# Mutating a minibinder against SecB

The target is the preprotein translocase subunit SecB from Bacteroides.

Target sequence: MEISNQPKLSFYGVDIVNVLFEAKAPRGKQIDVEVECEPTILLNKKKKDAFSIVMDIVVSNESYFSLSLRAIGRFKLSEDITEDIKEKFLTANAPAIMFPYIRSFISTFTANLGDVVGVLTIPPQFFNGNIPIITPDD

Starting binder: SEQIKLEQFLLLLLQFIEHLEAFVAGAERQLAAAKGSKDEDYLSKDLRMLRQTLAASRAQFDQVYAELQEVIAKNKAASQ

Co-folded model of the target and the binder:
């Protein structure tokens, strides 16, 4: 698109914070891994075009390890976009922009743990239910 | 209108796909630099997952584009 008056999407990256890893047993065996991903969309009262998506992610096996983290994606959508299209994009598409960052972190992090866990690559996550949309109070 | 909403969505999807294409291109460079190393296998798997996401997003674009064409045709028929 080369038109100067088009709707604008801006993506400012993903902050990965509160990373906690716990090894429960020293096993390098092939194991089933559970992935829990809990997204929340945070709207900004002061900057109407700004929003964040917070994902709390736990990757674990009950016997062998737990890895948890919080991923915070920061976005802007131009105010020209209707509210129903904004909501659809925020809940259906915007989280997928974050997953490459989260997946790369998890794969790189677990690759550096040697045989404790083995390299983990999480599959694409799709959310069929509602993603909470919250406007935090000051 | 419904037509304007679909047009806005397609424009957002194009920008979204551009981000995913940049991610794929970056992953391709990273994998090429890691060829023969211990990192090659997981970088290859990461790239495969990115390509799956990109393919799904392009399919979404095609679906929305088809919906837009149906809406355009309906609007034209209504205007006679």
């Amino acid at each position: 698109m080369e038109i100067s008056n088009q709707p604008k999407l801006s993506f400012y990256g993903v902050d990965i914070v509160n990373v906690l890893f716990e090894a429960k047993a020293p096993r390098g065996k092939q194991i089933d891994v559970e992935v829990e991903c809990e997204p929340t969309i945070l709207l900004n009262k002061k900057k109407k075009d700004a929003f964040s998506i917070v994902m709390d992610i736990v990757v674990s096996n009950e016997s062998y390890f737990s890895l948890s983290l919080r991923a915070i994606g920061r976005f802007k959508l131009s105010e020209d976009i209707t509210e129903d299209i904004k909501e659809k994009f925020l809940t259906a598409n915007a989280p997928a922009i974050m997953f490459p960052y989260i997946r790369s972190f998890i794969s790189t992090f677990t690759a550096n743990l040697g045989d404790v866990v083995g390299v983990l690559t999480i599959p694409p996550q799709f959310f069929n239910g509602n993603i909470p949309i919250i406007t935090p109070d000051d | 209108s419904e037509q304007i909403k679909l047009e806005q969505f397609l424009l957002l999807l194009l920008q979204f796909i551009e981000h995913l294409e940049a991610f794929v291109a970056g992953a391709e460079r990273q994998l090429a630099a890691a060829k023969g190393s211990k990192d090659e296998d997981y970088l290859s798997k990461d790239l495969r997952m990115l390509r799956q996401t990109l393919a799904a997003s392009r399919a979404q674009f095609d679906q929305v584009y088809a919906e837009l064409q149906e809406v355009i045709a309906k609007n034209k028929a209504a205007s006679q």

Every structure and binding effect described here is a computational prediction, not a measurement.

## Gln60Ser

What happens when Gln60, on the binder's second helix, becomes serine?

Prediction: Predicted affinity decreases sharply. Gln60 hydrogen-bonds to the target's Asn93, and serine may be too short to reach it. That remains an inference, because the mutant cannot be placed reliably on the target.

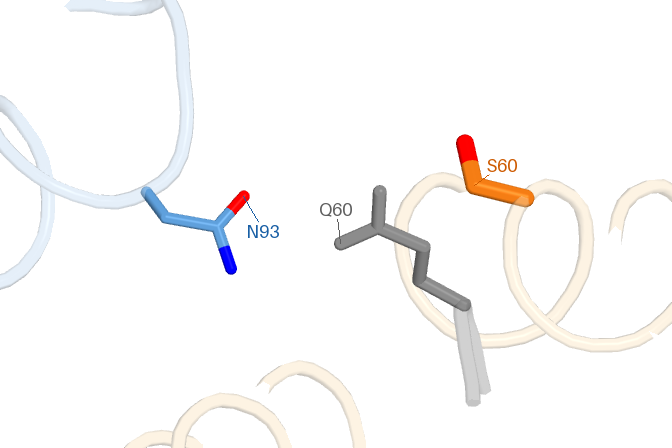
Gln60Ser beside target Asn93, with the old side chain in gray, the new one in orange and the target in blue. The close-ups each come from a single predicted structure, whose polar contacts are dashed; the text follows the consensus of the predictions, so the two can differ.

## Gln15Met

How does methionine compare with Gln15 on the binder's first helix?

Prediction: This mutation lowers predicted affinity. Gln15 hydrogen-bonds to the backbone of target Pro7 and Leu9 and rests against Lys8. Methionine has similar reach but no amide to make those bonds, a plausible cause, although the mutant's bound structure is uncertain.

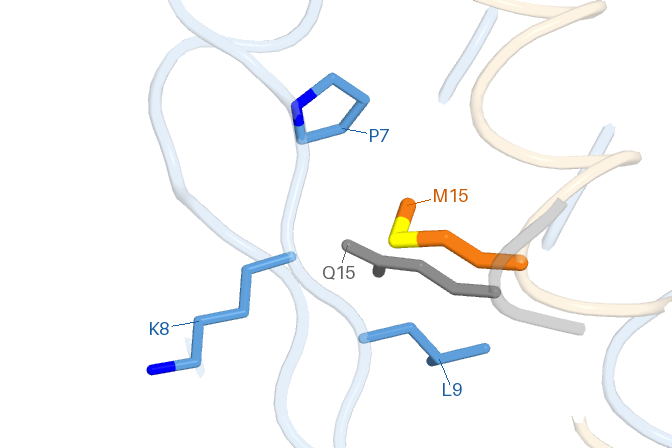
Gln15Met with target Pro7, Lys8 and Leu9.

## Leu12Ala

What does alanine do in place of the binder's Leu12, on the first helix?

Prediction: There is a large decrease in predicted affinity. Leu12 sits against a hydrophobic cluster of target Leu77, Ile81 and Phe89. No dependable model of the mutant complex emerges, but alanine's methyl group would probably leave that cluster poorly covered.

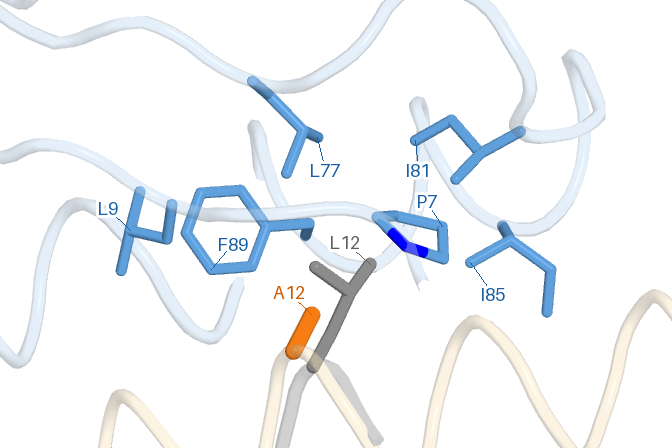
Leu12Ala among target Pro7, Leu9, Leu77, Ile81, Ile85 and Phe89.

## Phe9Met and Gln15Leu

What if the first helix takes Phe9Met and Gln15Leu together?

Prediction: Predicted affinity decreases. Phe9 touches target Ile85, Lys88 and Phe89, whereas methionine keeps only Ile85. Leu15 lies along target Pro7, Lys8 and Leu9 without glutamine's backbone hydrogen bonds. Either loss could be responsible, and a new contact between binder Gln8 and target Ile81 apparently does not compensate.

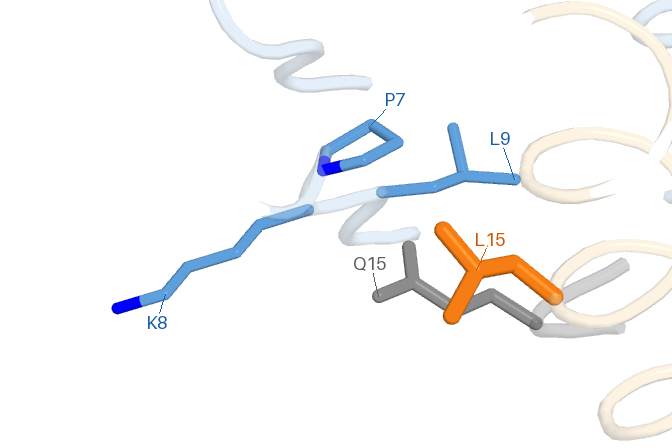
Gln15Leu alongside target Pro7, Lys8 and Leu9.

## Thr53Asp

How does the binder respond when Thr53Asp puts a negative charge on its second helix?

Prediction: Predicted affinity increases greatly, and this mutant replaces the starting binder as the working design. Threonine only grazes target Ala96 and Pro124, while aspartate forms a salt bridge with target Arg103. Pairing with that positive charge probably drives the gain. Elsewhere, binder Lys5 picks up target Thr82, and binder Tyr42 meets target Thr108.

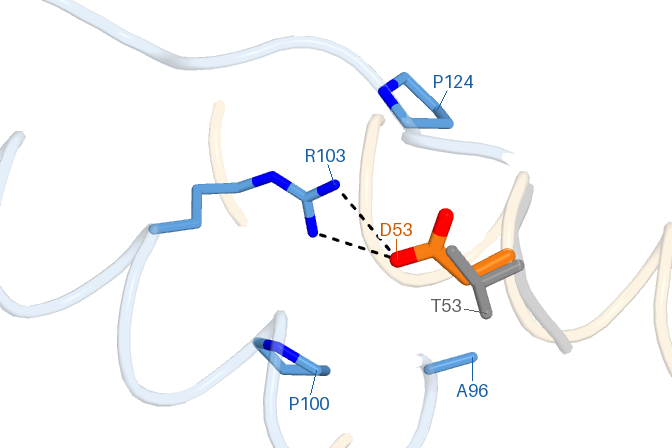
Thr53Asp with target Ala96, Pro100, Arg103 and Pro124.

## Phe23Trp

What comes of exchanging the first helix's Phe23 for tryptophan?

Prediction: The exchange decreases predicted affinity. Both rings lie against target Pro100 and Tyr101, though binder Gln15 loses its packing against target Leu9. These contacts do not clearly explain the decrease.

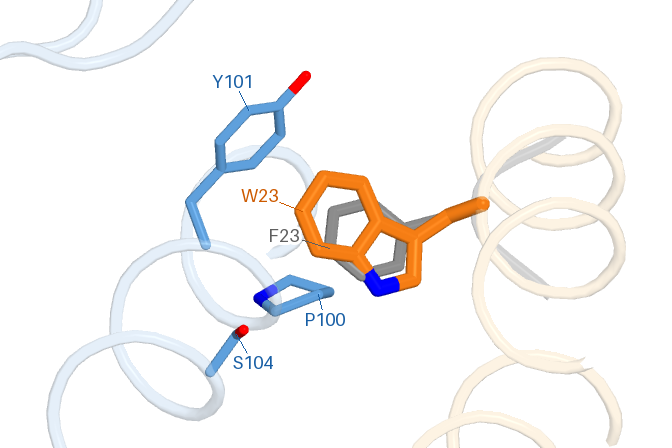
Phe23Trp near target Pro100, Tyr101 and Ser104.

## Phe9Val

How does valine fare in place of the binder's Phe9?

Prediction: Predicted affinity falls steeply. Valine keeps target Ile85 but loses Lys88 and Phe89. Binder Leu11 and Leu12 also lose touch with target Pro7, and binder Gln15 loses its hydrogen bond there. A short, branched side chain, less suited to a helix, may change how this whole stretch sits.

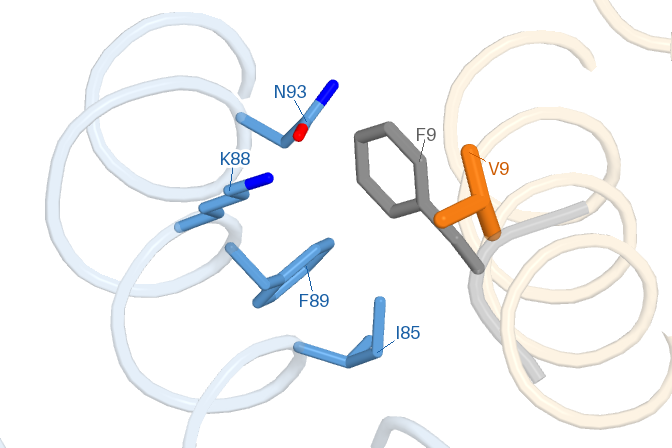
Phe9Val with target Ile85, Lys88, Phe89 and Asn93.

## Met49Tyr

What is the effect of Met49Tyr, which puts an aromatic ring on the second helix?

Prediction: Predicted affinity increases, so Tyr49 joins Asp53 in the working design. Methionine touches target Arg103 and Pro124. Tyrosine keeps both and adds Thr121, Ile122 and Pro123, suggesting that its broad ring suits this target loop.

Other contacts shift too. Binder Asp46 gains a salt bridge with target Arg103, and binder Phe23 reaches target Ile97, while binder Gln15 and Tyr42 give up some packing.

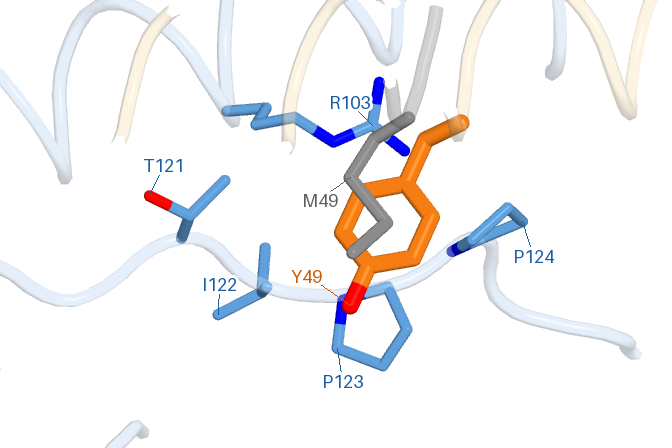
Met49Tyr against target Arg103, Thr121, Ile122, Pro123 and Pro124.

## Phe9His

What happens with histidine in place of the binder's Phe9?

Prediction: The result is a large drop in predicted affinity. Histidine retains target Ile85 but not Lys88 or Phe89. Binder Leu11 also parts from target Gln6, and binder Leu12 from target Pro7. The smaller, more polar ring seems a poor substitute on this largely nonpolar patch.

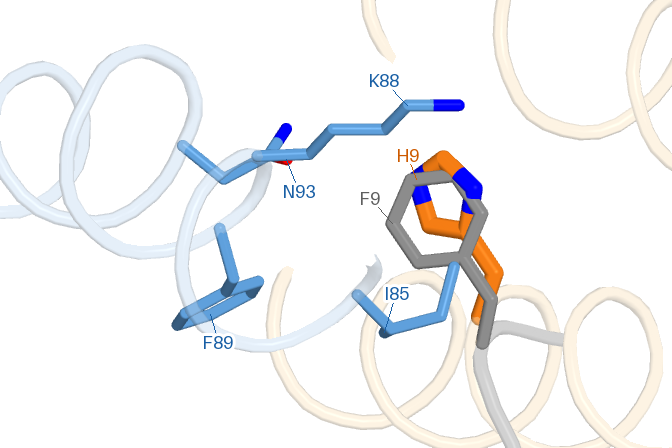
Phe9His beside target Ile85, Lys88, Phe89 and Asn93.

## Leu11Ser and Phe23His

What do the polar substitutions Leu11Ser and Phe23His do on the first helix?

Prediction: Predicted affinity is about unchanged, and neither is kept. Leu11 rests on target Gln6 and Pro7, which serine merely brushes. His23 holds on to target Pro100 and Tyr101 but loses Ile97. Binder Asp46 loses its salt bridge, while binder Gln15 and Tyr42 recover packing, so gains and losses may cancel.

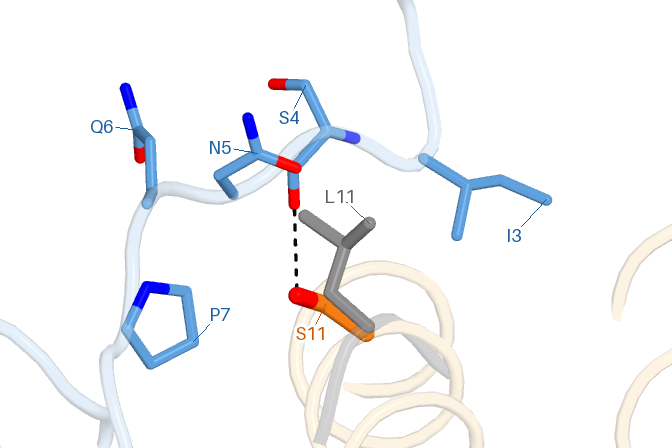
Leu11Ser along the target segment from Ile3 to Pro7.

## Leu11His and Leu50Asp

What follows from combining Leu11His on the first helix with Leu50Asp on the second?

Prediction: The pair increases predicted affinity, and both enter the working design. Where Leu11 touches target Gln6 and Pro7, histidine touches Asn5 and Pro7 and hydrogen-bonds to the Pro7 backbone. Asp50 trades leucine's contact with target Pro100 for a salt bridge to Arg103, while binder Asp46 loses its own.

Binder Gln8, Gln15 and His19 gain packing against target Pro7, Leu9 and Phe11, respectively, and binder Phe23 leaves target Ile97. Either new polar interaction could help, and this mutant cannot separate them.

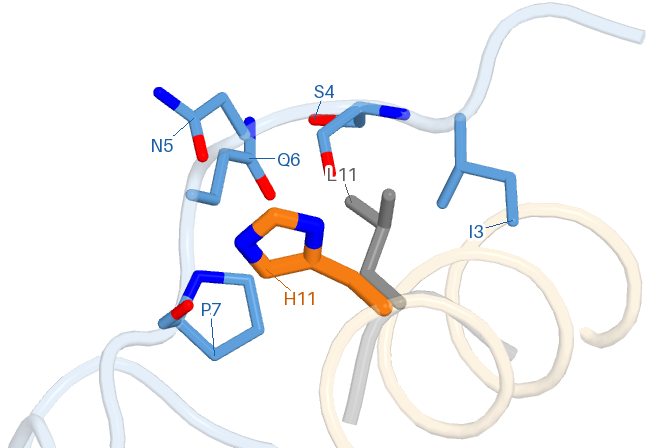
Leu11His along the target segment from Ile3 to Pro7.

## Phe9Tyr

What does adding a hydroxyl to the binder's ring through Phe9Tyr do?

Prediction: Predicted affinity holds roughly steady, and Phe9 stays. Tyrosine preserves the contacts with target Ile85, Lys88 and Phe89, and also touches and hydrogen-bonds to Asn93. That bond may only repay the cost of taking the hydroxyl out of water.

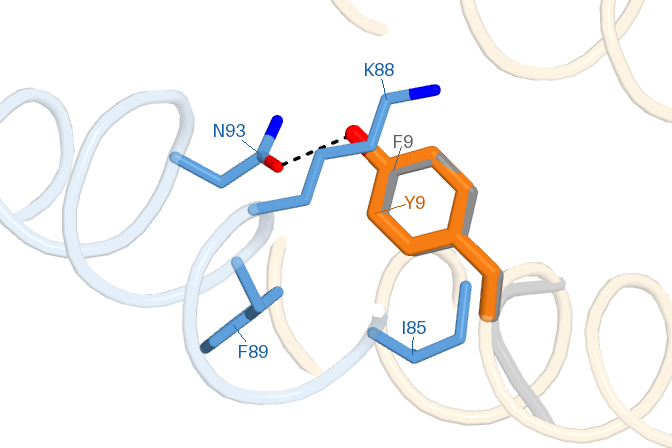
Phe9Tyr with target Ile85, Lys88, Phe89 and Asn93.

## Phe9Ser and Asp46Leu

How does Phe9Ser behave alongside Asp46Leu on the second helix?

Prediction: Little changes in predicted affinity, and the working design stands. Serine loses target Lys88 and only skims Ile85 and Phe89. Leu46 gives up aspartate's hydrogen bond to target Ser107, but extends its packing from Arg103 to Ser104, Ser107 and Thr121. Binder Leu12 and Leu13 gain contacts as Gln8, Gln15 and Phe16 lose some.

The outcome is surprising given valine and histidine at position 9. Leu46 or the rearranged contacts may offset the missing ring, but neither mutation is tested alone.

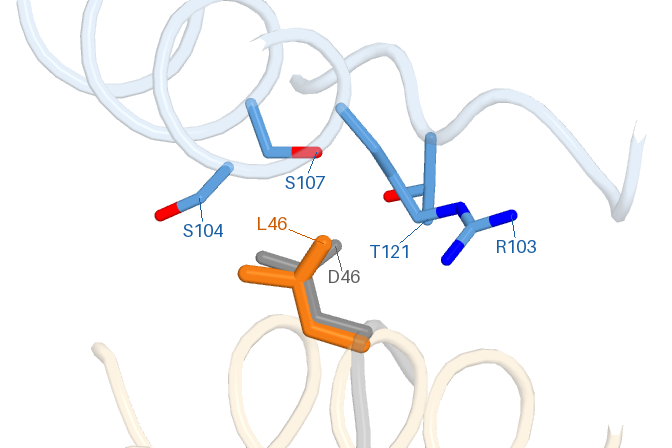
Asp46Leu among target Arg103, Ser104, Ser107 and Thr121.

## His11Ser and Asp46Asn

What if the binder carries both His11Ser and Asp46Asn?

Prediction: The mutant is about level in predicted affinity and is not carried forward. Ser11 still touches target Pro7 but loses Asn5 and the backbone hydrogen bond. Asn46, like aspartate, lies against target Arg103 and hydrogen-bonds to Ser107. With binder Asp50 and Asp53 present, a charge at position 46 appears dispensable.

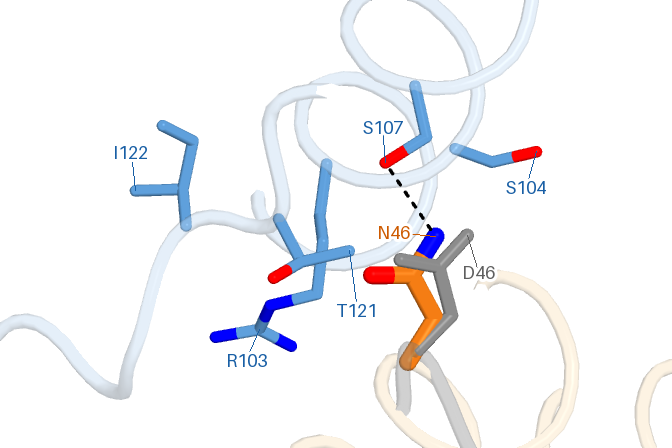
Asp46Asn with target Arg103, Ser104, Ser107, Thr121 and Ile122.

## Tyr42Trp and Arg58Gln

How do Tyr42Trp and Arg58Gln, both on the second helix, affect the design?

Prediction: They leave predicted affinity much the same, and neither is adopted. Tryptophan covers the same target residues as tyrosine: Ser107, Thr108, Ala111 and Val119. Binder position 58 has no lasting contact in either form. A hydrogen bond appears between binder Lys45 and target Thr121, without evident net benefit.

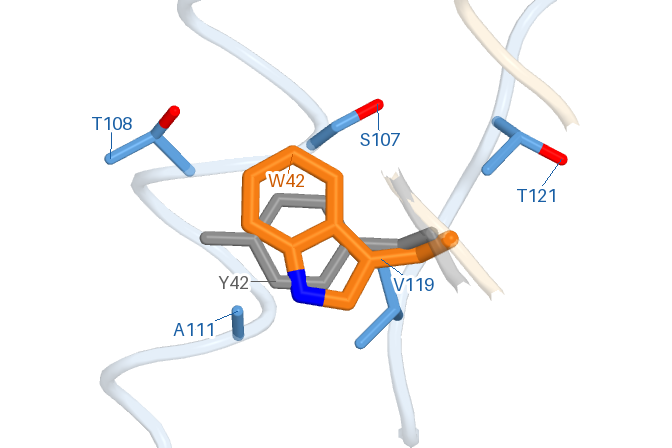
Tyr42Trp near target Ser107, Thr108, Ala111, Val119 and Thr121.

## Leu12Tyr and Gln69Asn

What results from Leu12Tyr on the first helix together with Gln69Asn on the second?

Prediction: Predicted affinity decreases. In the working design, Leu12 touches target Pro7, Leu77 and Phe89, and tyrosine adds Lys8, Leu9 and Ile81. Binder Leu20 and Gln52 gain contacts too. However, binder Lys5 loses packing against target Asp84, and binder Gln8 loses target Pro7 and its hydrogen bond to the Thr82 backbone.

Position 69 has no persistent target contact either way, so crowding by Tyr12 is the likelier cause, though it is not isolated.

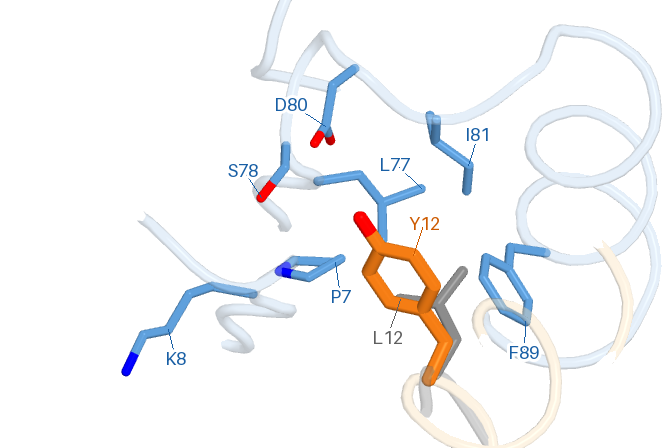
Leu12Tyr among target Pro7, Lys8, Leu77, Ser78, Asp80, Ile81 and Phe89.

## His11Thr and Gln52Met

What happens when His11Thr is paired with Gln52Met on the second helix?

Prediction: There is no clear shift in predicted affinity, and the working design is retained. Thr11 keeps target Pro7 but lacks histidine's backbone hydrogen bond and Asn5 contact. Met52 settles against target Pro124, which glutamine hardly reaches. The effects may be small, or they may balance.

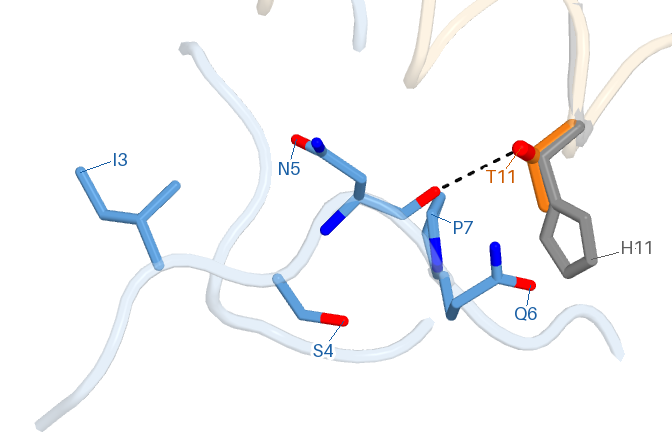
His11Thr along the target segment from Ile3 to Pro7.

## The top-ranked design

The best design of the series carries Leu11His, Met49Tyr, Leu50Asp and Thr53Asp. Its predicted affinity is far higher than the starting binder's, and its interface is modelled with confidence.

Final sequence: SEQIKLEQFLHLLLQFIEHLEAFVAGAERQLAAAKGSKDEDYLSKDLRYDRQDLAASRAQFDQVYAELQEVIAKNKAASQ

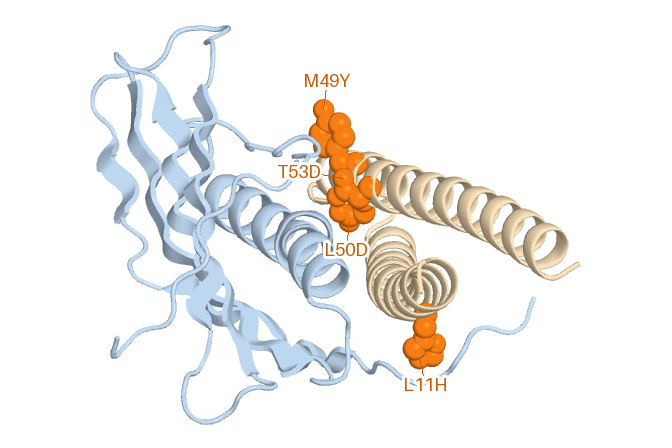
The whole final complex, with the target in pale blue, the binder in pale orange and the side chains that differ from the start as orange spheres.

## What SecB wants from a binder

On the binder's second helix, the predictions favor negative charge beside target Arg103. Asp53 is the clearest case. Asp50 probably helps too: it arrives with His11, which later paired mutants replace at no apparent cost. Tyrosine is preferred to methionine at position 49, along the target loop from Thr121 to Pro124, and glutamine to serine at position 60, facing target Asn93.

On the first helix, the predictions favor a medium-sized hydrophobic side chain, leucine, at position 12, and glutamine at 15 to bond with the target backbone. Position 9 suits phenylalanine or tyrosine, spanning target Ile85, Lys88 and Phe89. Binder positions 11, 42, 46, 52 and 58 look more tolerant, though the evidence comes from paired mutations.

The predictions argue against alanine at binder position 12, tryptophan at 23, and valine or histidine at 9, although serine there is tolerated alongside Leu46. Nonpolar replacements for Gln15 are also disfavored, as probably is tyrosine at 12, where touching more of the target comes with lower predicted affinity.